# Fitting a small helical binder to the flavin prenyltransferase UbiX

We began with a 65-residue minibinder whose three helices lay across a patch of loops and helices on its target, the bacterial flavin prenyltransferase UbiX.

Target sequence: MARKRRIVIGVTGASGTIYAIDLMKKLKTIENVETHVVFSAWAKKNLQLETKMSLAEIKELADYFYSDNDLGATIASGSFLTDGMVIVPASMKTVASIAVGIGDNLISRAADVTLKEQRKLIMVPRETPLNTIHLENMTKLSKMGVQMIPPIPAFYNHPETIQDLVDHQTMKELDALRIDNEIGGRWEGI

Starting design: SDANDEATIEQIMGQLGVETKEQLLDFLLEQAEETKAMGDPGFLKFIEDLEEAAEVTRKFIERHQ

Predicted complex (target, then binder):
Amino acid sequence: MARKRRIVIGVTGASGTIYAIDLMKKLKTIENVETHVVFSAWAKKNLQLETKMSLAEIKELADYFYSDNDLGATIASGSFLTDGMVIVPASMKTVASIAVGIGDNLISRAADVTLKEQRKLIMVPRETPLNTIHLENMTKLSKMGVQMIPPIPAFYNHPETIQDLVDHQTMKELDALRIDNEIGGRWEGI
Amino acid sequence: SDANDEATIEQIMGQLGVETKEQLLDFLLEQAEETKAMGDPGFLKFIEDLEEAAEVTRKFIERHQ
Repeated sequence: MARKRRIVIGVTGASGTIYAIDLMKKLKTIENVETHVVFSAWAKKNLQLETKMSLAEIKELADYFYSDNDLGATIASGSFLTDGMVIVPASMKTVASIAVGIGDNLISRAADVTLKEQRKLIMVPRETPLNTIHLENMTKLSKMGVQMIPPIPAFYNHPETIQDLVDHQTMKELDALRIDNEIGGRWEGI
Repeated sequence: SDANDEATIEQIMGQLGVETKEQLLDFLLEQAEETKAMGDPGFLKFIEDLEEAAEVTRKFIERHQ
């Protein structure tokens, strides 16, 4: 039996908290996955502004939930084995901080550990439009092996609702983590 | 269908905060060009998605001028 996969989820202050919620809900339905979730202070505000979900409901979705101020948390240590990290949504501040190696909160510290330990780091940058500075920071991280998956709707899925677009984004993130999922399984050539 | 394409385009417009299909087209093309200028193969899929969305949008505008 393969050991339980530990996925760190960092949620930052960019708009699009629904992407984080969708990922958490999908992972909760998948066996052998353990989620370790951190919300930044701005992400907690966005949860209130963008959704009807309370922080208590978010904590129930998470297997483990940490304060972004807790630099002593288990996920801040490379000795705690994880199988990848997703930062969704990733603010441009968070992208920039990771690109230059600033680890002054738990989300950025966990990302630094993920990179240092050569584990998969996935970032979902949410900024419209992306300027040259944003793209340069994203390119630096992409060249280090970080997978940048900006939320771009795909027409080949024939989405009819915003939730369909969000689900497709989650499918890309799960595929990047190599976590088997059935979100897009009915779209293969039918 | 044209109805499905229009609904999809309008949902994308809402997500991106643009008000017209012409603005959406310009946005998608500009983002694709700026991203191509980075020269990073890690963005190839992102560029392809932007270009596909732009082509669907362009054809929709042309059909409904």

Every residue numbered above 65 belongs to the target, and all others named here belong to the binder. On helix 1, Thr8, Ile9 and Ile12 gathered around the target's Phe155. Helix 2 ran past the target loop from Thr128 to Leu130, while helix 3 stretched from the target's Met138 across Ile152 and back to Phe155.

All structures and outcomes were computed rather than measured, with each mutation judged by how a structure prediction rated the interface.

## 1. F43A

We look first at helix 3, where Phe43 nestled among the target's Met138, Thr139, Ser142 and Met148. With alanine there, predicted binding was weaker. The mutant could not be placed reliably on the target, probably because a methyl group cannot fill the space the ring occupied.

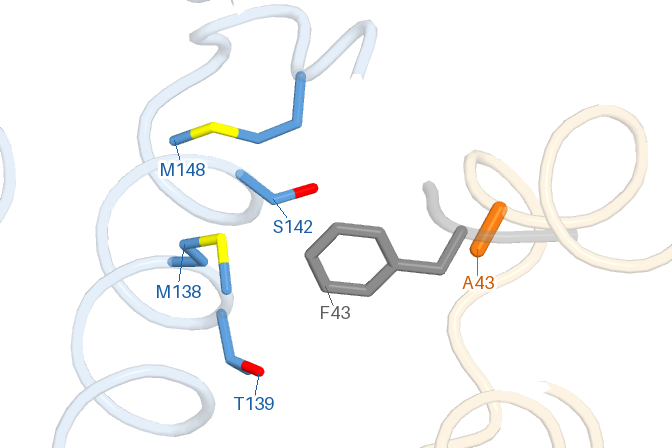
F43A beside target Met138, Thr139, Ser142 and Met148, with the old side chain gray, the new one orange and target residues blue. Each close-up shows one of several predicted models, with close polar atoms joined by dashes; only those that persist from model to model count as bonds in the text.

## 2. D40S

Asp40, in the loop before helix 3, rested on the target's Thr139 and hydrogen-bonded to Ser142. Changing it to serine was predicted to weaken binding. No dependable binding position emerged. Serine can form hydrogen bonds too, but it may have lacked the necessary reach or charge.

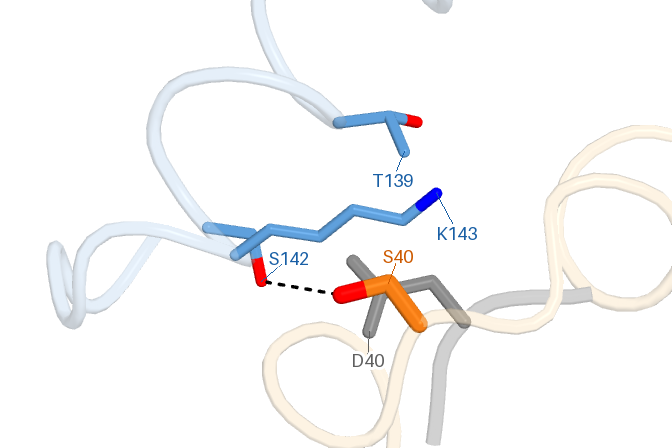
D40S with target Thr139, Ser142 and Lys143.

## 3. F43I

Back at Phe43, isoleucine replaced the ring that lay against the target's Met138 and Met148. Predicted affinity fell, so the starting sequence remained the working design. The binder's placement was again uncertain. Read alongside alanine, this suggests that the site called for a large, flat side chain as well as a hydrophobic one.

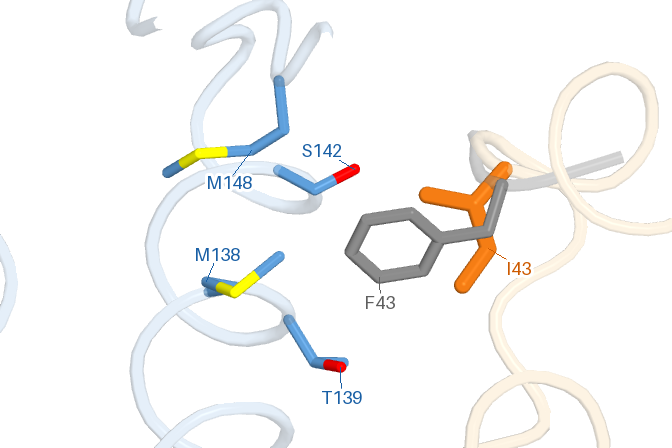
F43I laid onto the earlier design's pose, with target Met138, Thr139, Ser142 and Met148.

## 4. T8P

Thr8, in helix 1, touched the target's Phe155 and Pro159 and hydrogen-bonded to the latter's backbone. The proline mutant had weaker predicted binding, and its arrangement on the target was unresolved. Proline lacks the backbone amide hydrogen on which a helix depends, so it may have distorted helix 1.

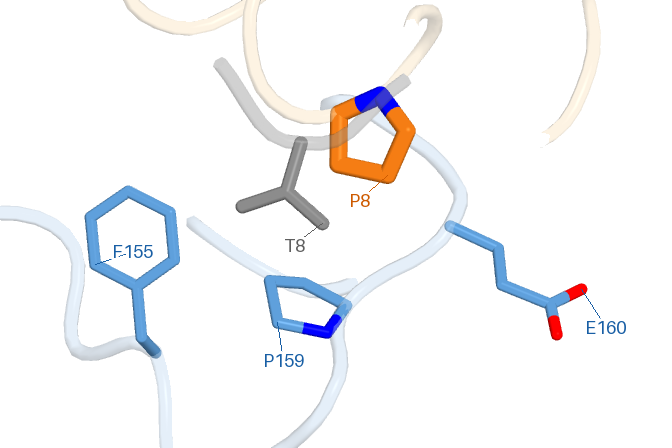
T8P laid onto the earlier design's pose, with target Phe155, Pro159 and Glu160.

## 5. L16Y

Farther along helix 1, Leu16 leaned on the target's Thr128. With tyrosine in its place, predicted affinity rose, and this mutant became the working design. Tyr16 kept the same partner, while Thr8 lost its hydrogen bond to Pro159. A broad ring may have covered the target loop better, though the contacts alone did not explain the gain.

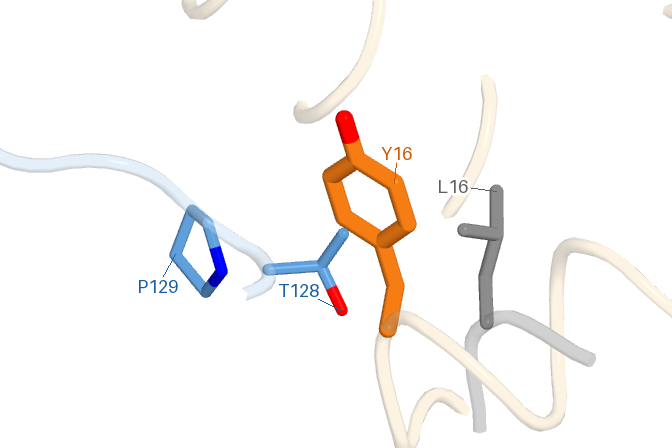
L16Y with target Thr128 and Pro129.

## 6. Q11A + F27V

Here two side chains shrank together. In the working design, Gln11 on helix 1 touched the target's Leu165, and Phe27 on helix 2 had no consistent partner on the target. Predicted binding was much stronger, and both mutations were carried forward.

Ala11 only grazed Ile162 and Leu165, and Val27 made no lasting contact. Elsewhere, however, Gln15 now met the target's Thr128, and Gln31 met Pro129. Removing bulk may have let the binder settle against that loop, but we cannot divide the credit between the two mutations.

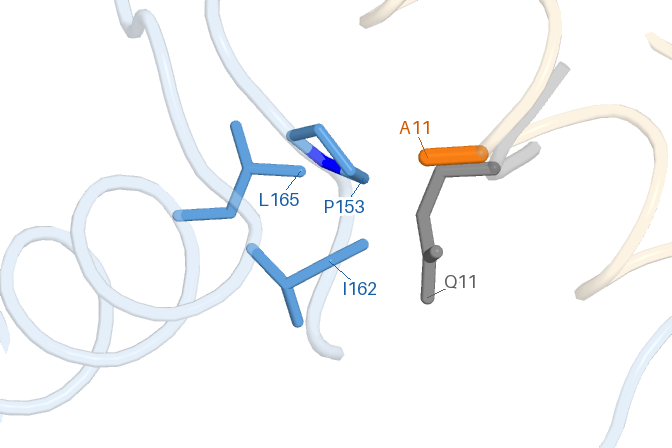
Q11A with target Pro153, Ile162 and Leu165.

## 7. T8V

Thr8, by now resting on the target's Phe155 alone, was exchanged for the similarly shaped valine. Predicted affinity was essentially unchanged, and threonine stayed. Valine touched both Phe155 and Pro159. The hydroxyl therefore seemed dispensable at this stage, which fits the idea that proline's trouble lay in the backbone.

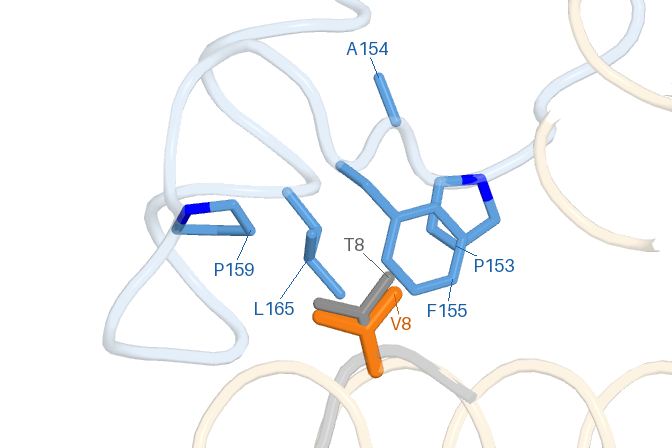
T8V with target Pro153, Ala154, Phe155, Pro159 and Leu165.

## 8. Q31M + E34M

Two residues of helix 2 became methionine. Gln31 had lain against the target's Pro129 and Leu130, hydrogen-bonding to the Leu130 backbone, while Glu34 had merely brushed Leu130 and Leu135. Predicted affinity fell sharply.

Met31 kept the packing without the hydrogen bond, and Met34 reached Asn131 and Leu135. Phe43 gained contact with Ser142, but Gln15 and Tyr16 lost their contacts with Thr128 and Pro129, respectively. The missing hydrogen bond is a plausible cause, although either mutation could have contributed.

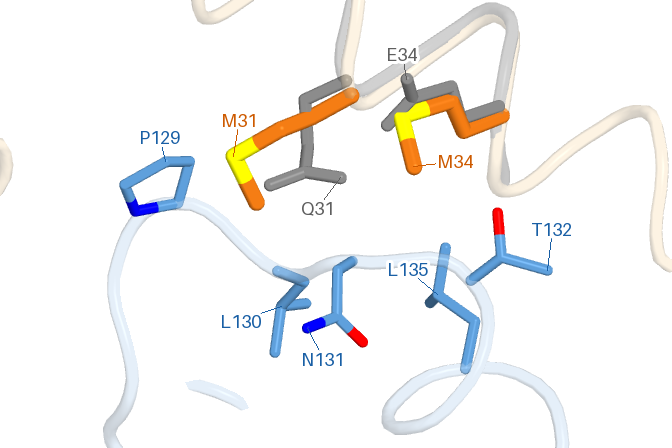
Q31M + E34M with target Pro129, Leu130, Asn131, Thr132 and Leu135.

## 9. N4M

Near the start of helix 1, Asn4 skimmed the target's His158, Pro159 and Glu160. Methionine left predicted binding about the same and was not kept. It did settle against Pro159, Glu160 and Thr161, and Thr8 picked up Leu165. Perhaps contacts at this end of the helix were too exposed to add much.

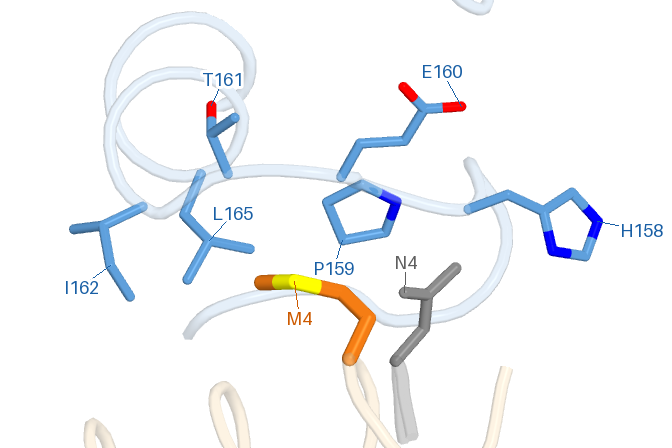
N4M with target His158, Pro159, Glu160, Thr161, Ile162 and Leu165.

## 10. F46I

On helix 3, Phe46 spanned the target's Leu130, Pro150 and Ile152. Isoleucine was predicted to weaken binding. It held Pro150 and found Met148 but gave up Leu130 and Ile152, and more distant contacts from Gln15, Tyr16 and Glu52 slipped as well. The ring's breadth was probably needed to bridge the two target loops.

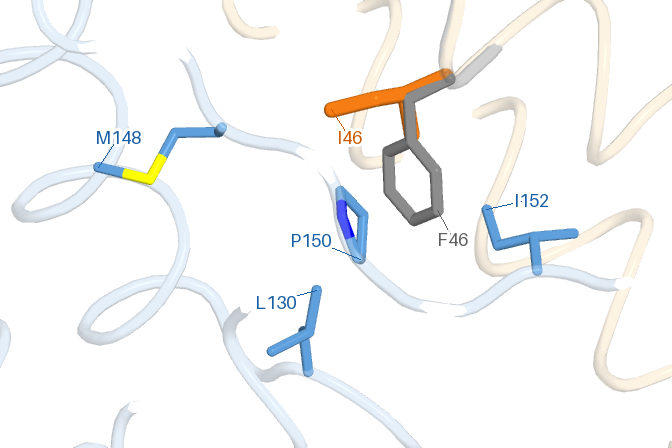
F46I with target Leu130, Met148, Pro150 and Ile152.

## 11. E52W

Glu52, also on helix 3, lay against the target's Phe155. When it became tryptophan, predicted binding was far weaker. The mutant had no trustworthy placement, so contacts cannot tell us why. The bulky indole may simply have found no room beside Phe155.

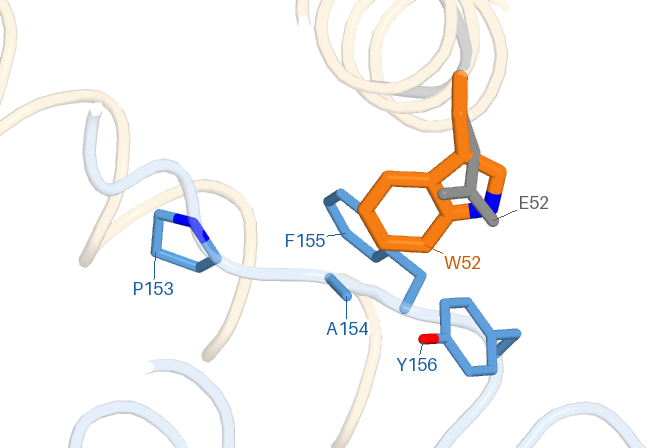
E52W laid onto the earlier design's pose, with target Pro153, Ala154, Phe155 and Tyr156.

## 12. V56L

One helical turn later, Val56 also touched the target's Phe155. Predicted affinity fell when it was lengthened to leucine. Leu56 still met the ring, Ala53 joined it and Asp40 reached Lys143, but Ile9 lost Phe155 and Gln15 lost Thr128. The larger side chain may have shifted the binder at the expense of helix 1.

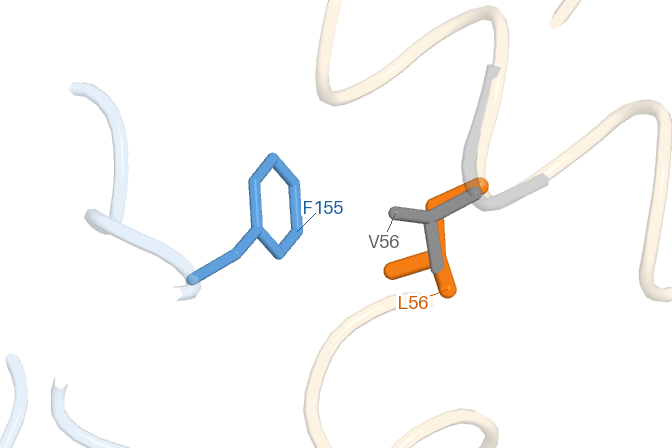
V56L with target Phe155.

## 13. L50I

Leu50, on helix 3, sat against the target's Ile152. Its isomer, isoleucine, made no appreciable difference to predicted binding, and the working design kept leucine. Ile50 had the same partner, although Gln31 lost touch with Pro129. Either branching pattern apparently covered Ile152 well enough.

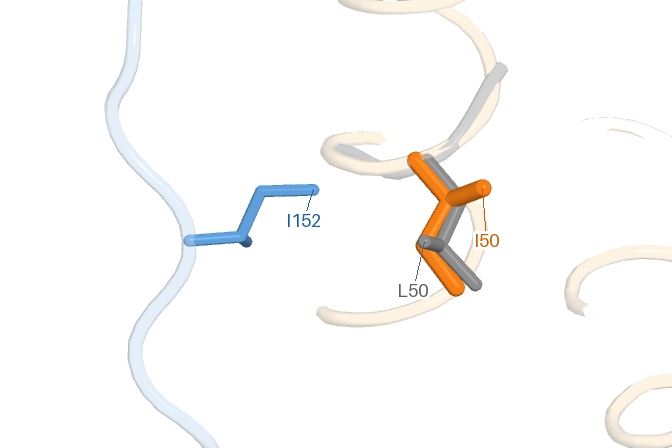
L50I with target Ile152.

## 14. Q31L + A53E

This mutant put leucine at Gln31, the hydrogen-bond partner of the target's Leu130 backbone, and glutamate at Ala53, which lightly touched Ile152 and Phe155 from helix 3. The pair was predicted to weaken binding greatly. No convincing complex emerged. Leucine cannot make glutamine's hydrogen bond, and glutamate would bring a charge to a hydrophobic patch, so either or both could have been responsible.

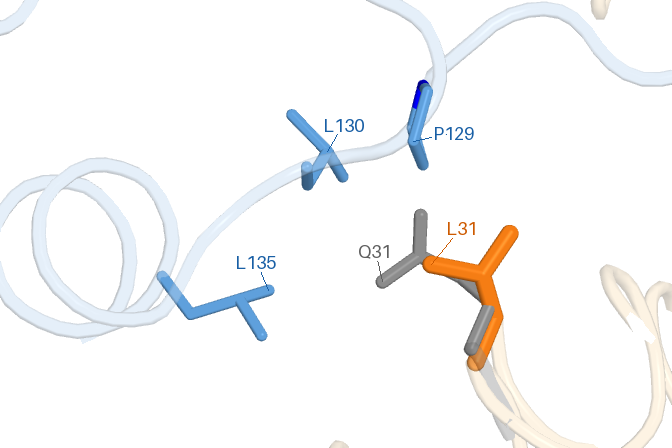
Q31L laid onto the earlier design's pose, with target Pro129, Leu130 and Leu135.

## 15. D49V

Asp49, on helix 3, touched the target's Ile152 and formed a salt bridge with Lys172. With valine, predicted affinity fell steeply. The Ile152 contact survived, but the salt bridge vanished and Gln15 came away from Thr128. Hydrophobic packing seemed a poor substitute for the charge pair.

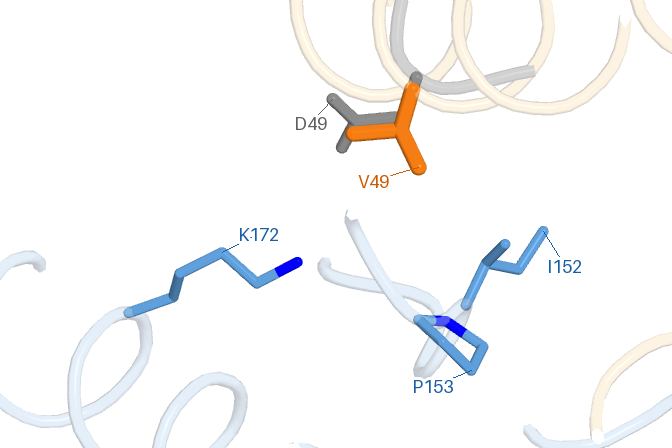
D49V with target Ile152, Pro153 and Lys172.

## 16. A7M

Ala7, on helix 1, had no regular contact with the target. Methionine was predicted to strengthen binding, and it joined the working design. Met7 extended along the target's Pro159, Glu160, Thr161 and Ile162, while Glu52 gained a hydrogen bond to the Phe155 backbone. Recall that Met4 covered much of this stretch to no benefit. Reaching the hydrophobic Ile162 may have made the difference.

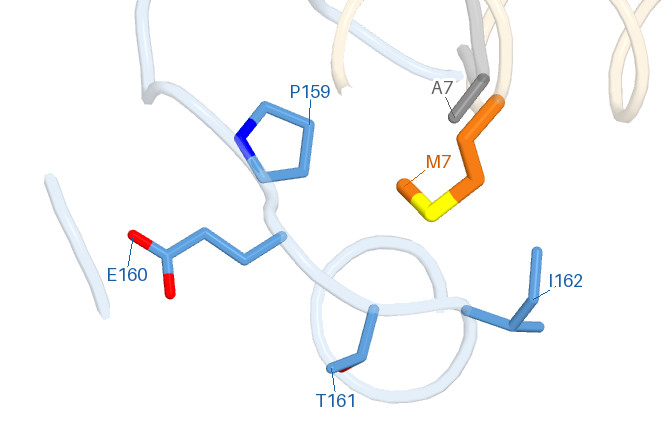
A7M with target Pro159, Glu160, Thr161 and Ile162.

## 17. Q31S

This time Gln31 changed alone, to serine. It had still been lying on the target's Pro129 and Leu130 and bonding to the Leu130 backbone. Predicted binding was weaker, so glutamine stayed. Ser31 scarcely reached Pro129, the hydrogen bond disappeared and Gln15 lost its packing against Thr128. Together with the two double mutants at this position, this suggests a need for both length and a polar tip.

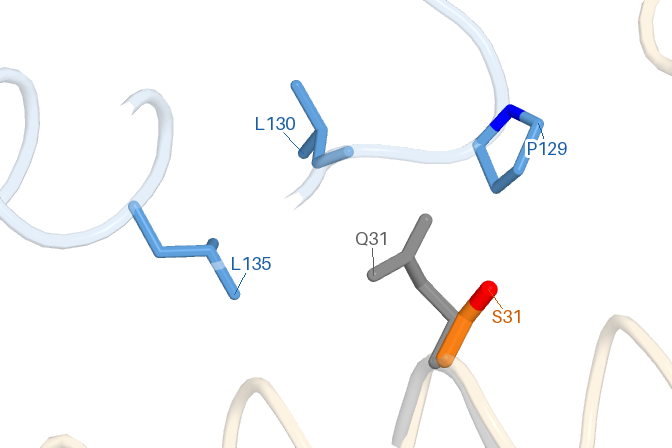
Q31S with target Pro129, Leu130 and Leu135.

## What UbiX wants from a binder

The top-ranked design carried A7M + Q11A + L16Y + F27V. Its interface was modelled with confidence, and its predicted binding was far stronger than that of the start.

Final design: SDANDEMTIEAIMGQYGVETKEQLLDVLLEQAEETKAMGDPGFLKFIEDLEEAAEVTRKFIERHQ

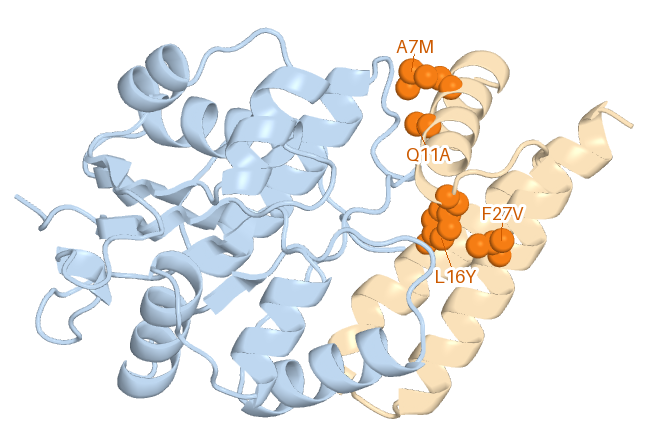
The whole final complex, with the target pale blue, the binder pale orange and the side chains that differ from the start as orange spheres.

On helix 3, the predictions favored aromatic rings at binder positions 43 and 46, facing the target's Met138, Met148, Leu130 and Ile152. They also favored aspartate at 49 to pair with Lys172, and accepted leucine or isoleucine at 50. Two other polar side chains were worth keeping: Gln31 for the Leu130 backbone and Asp40 for Ser142.

On helix 1, they preferred methionine at 7, reaching Ile162, and tyrosine at 16, over Thr128 and Pro129. Smaller residues at 11 and at helix 2's position 27 were favored as a pair.

Around the target's Phe155, they favored a close fit from threonine or valine at 8 and valine at 56. The changes to avoid, by these predictions, were extra bulk at 52 or 56, proline within helix 1, loss of either helix 3 ring, and hydrophobic replacements for side chains that made the Lys172 salt bridge or the Leu130 hydrogen bond.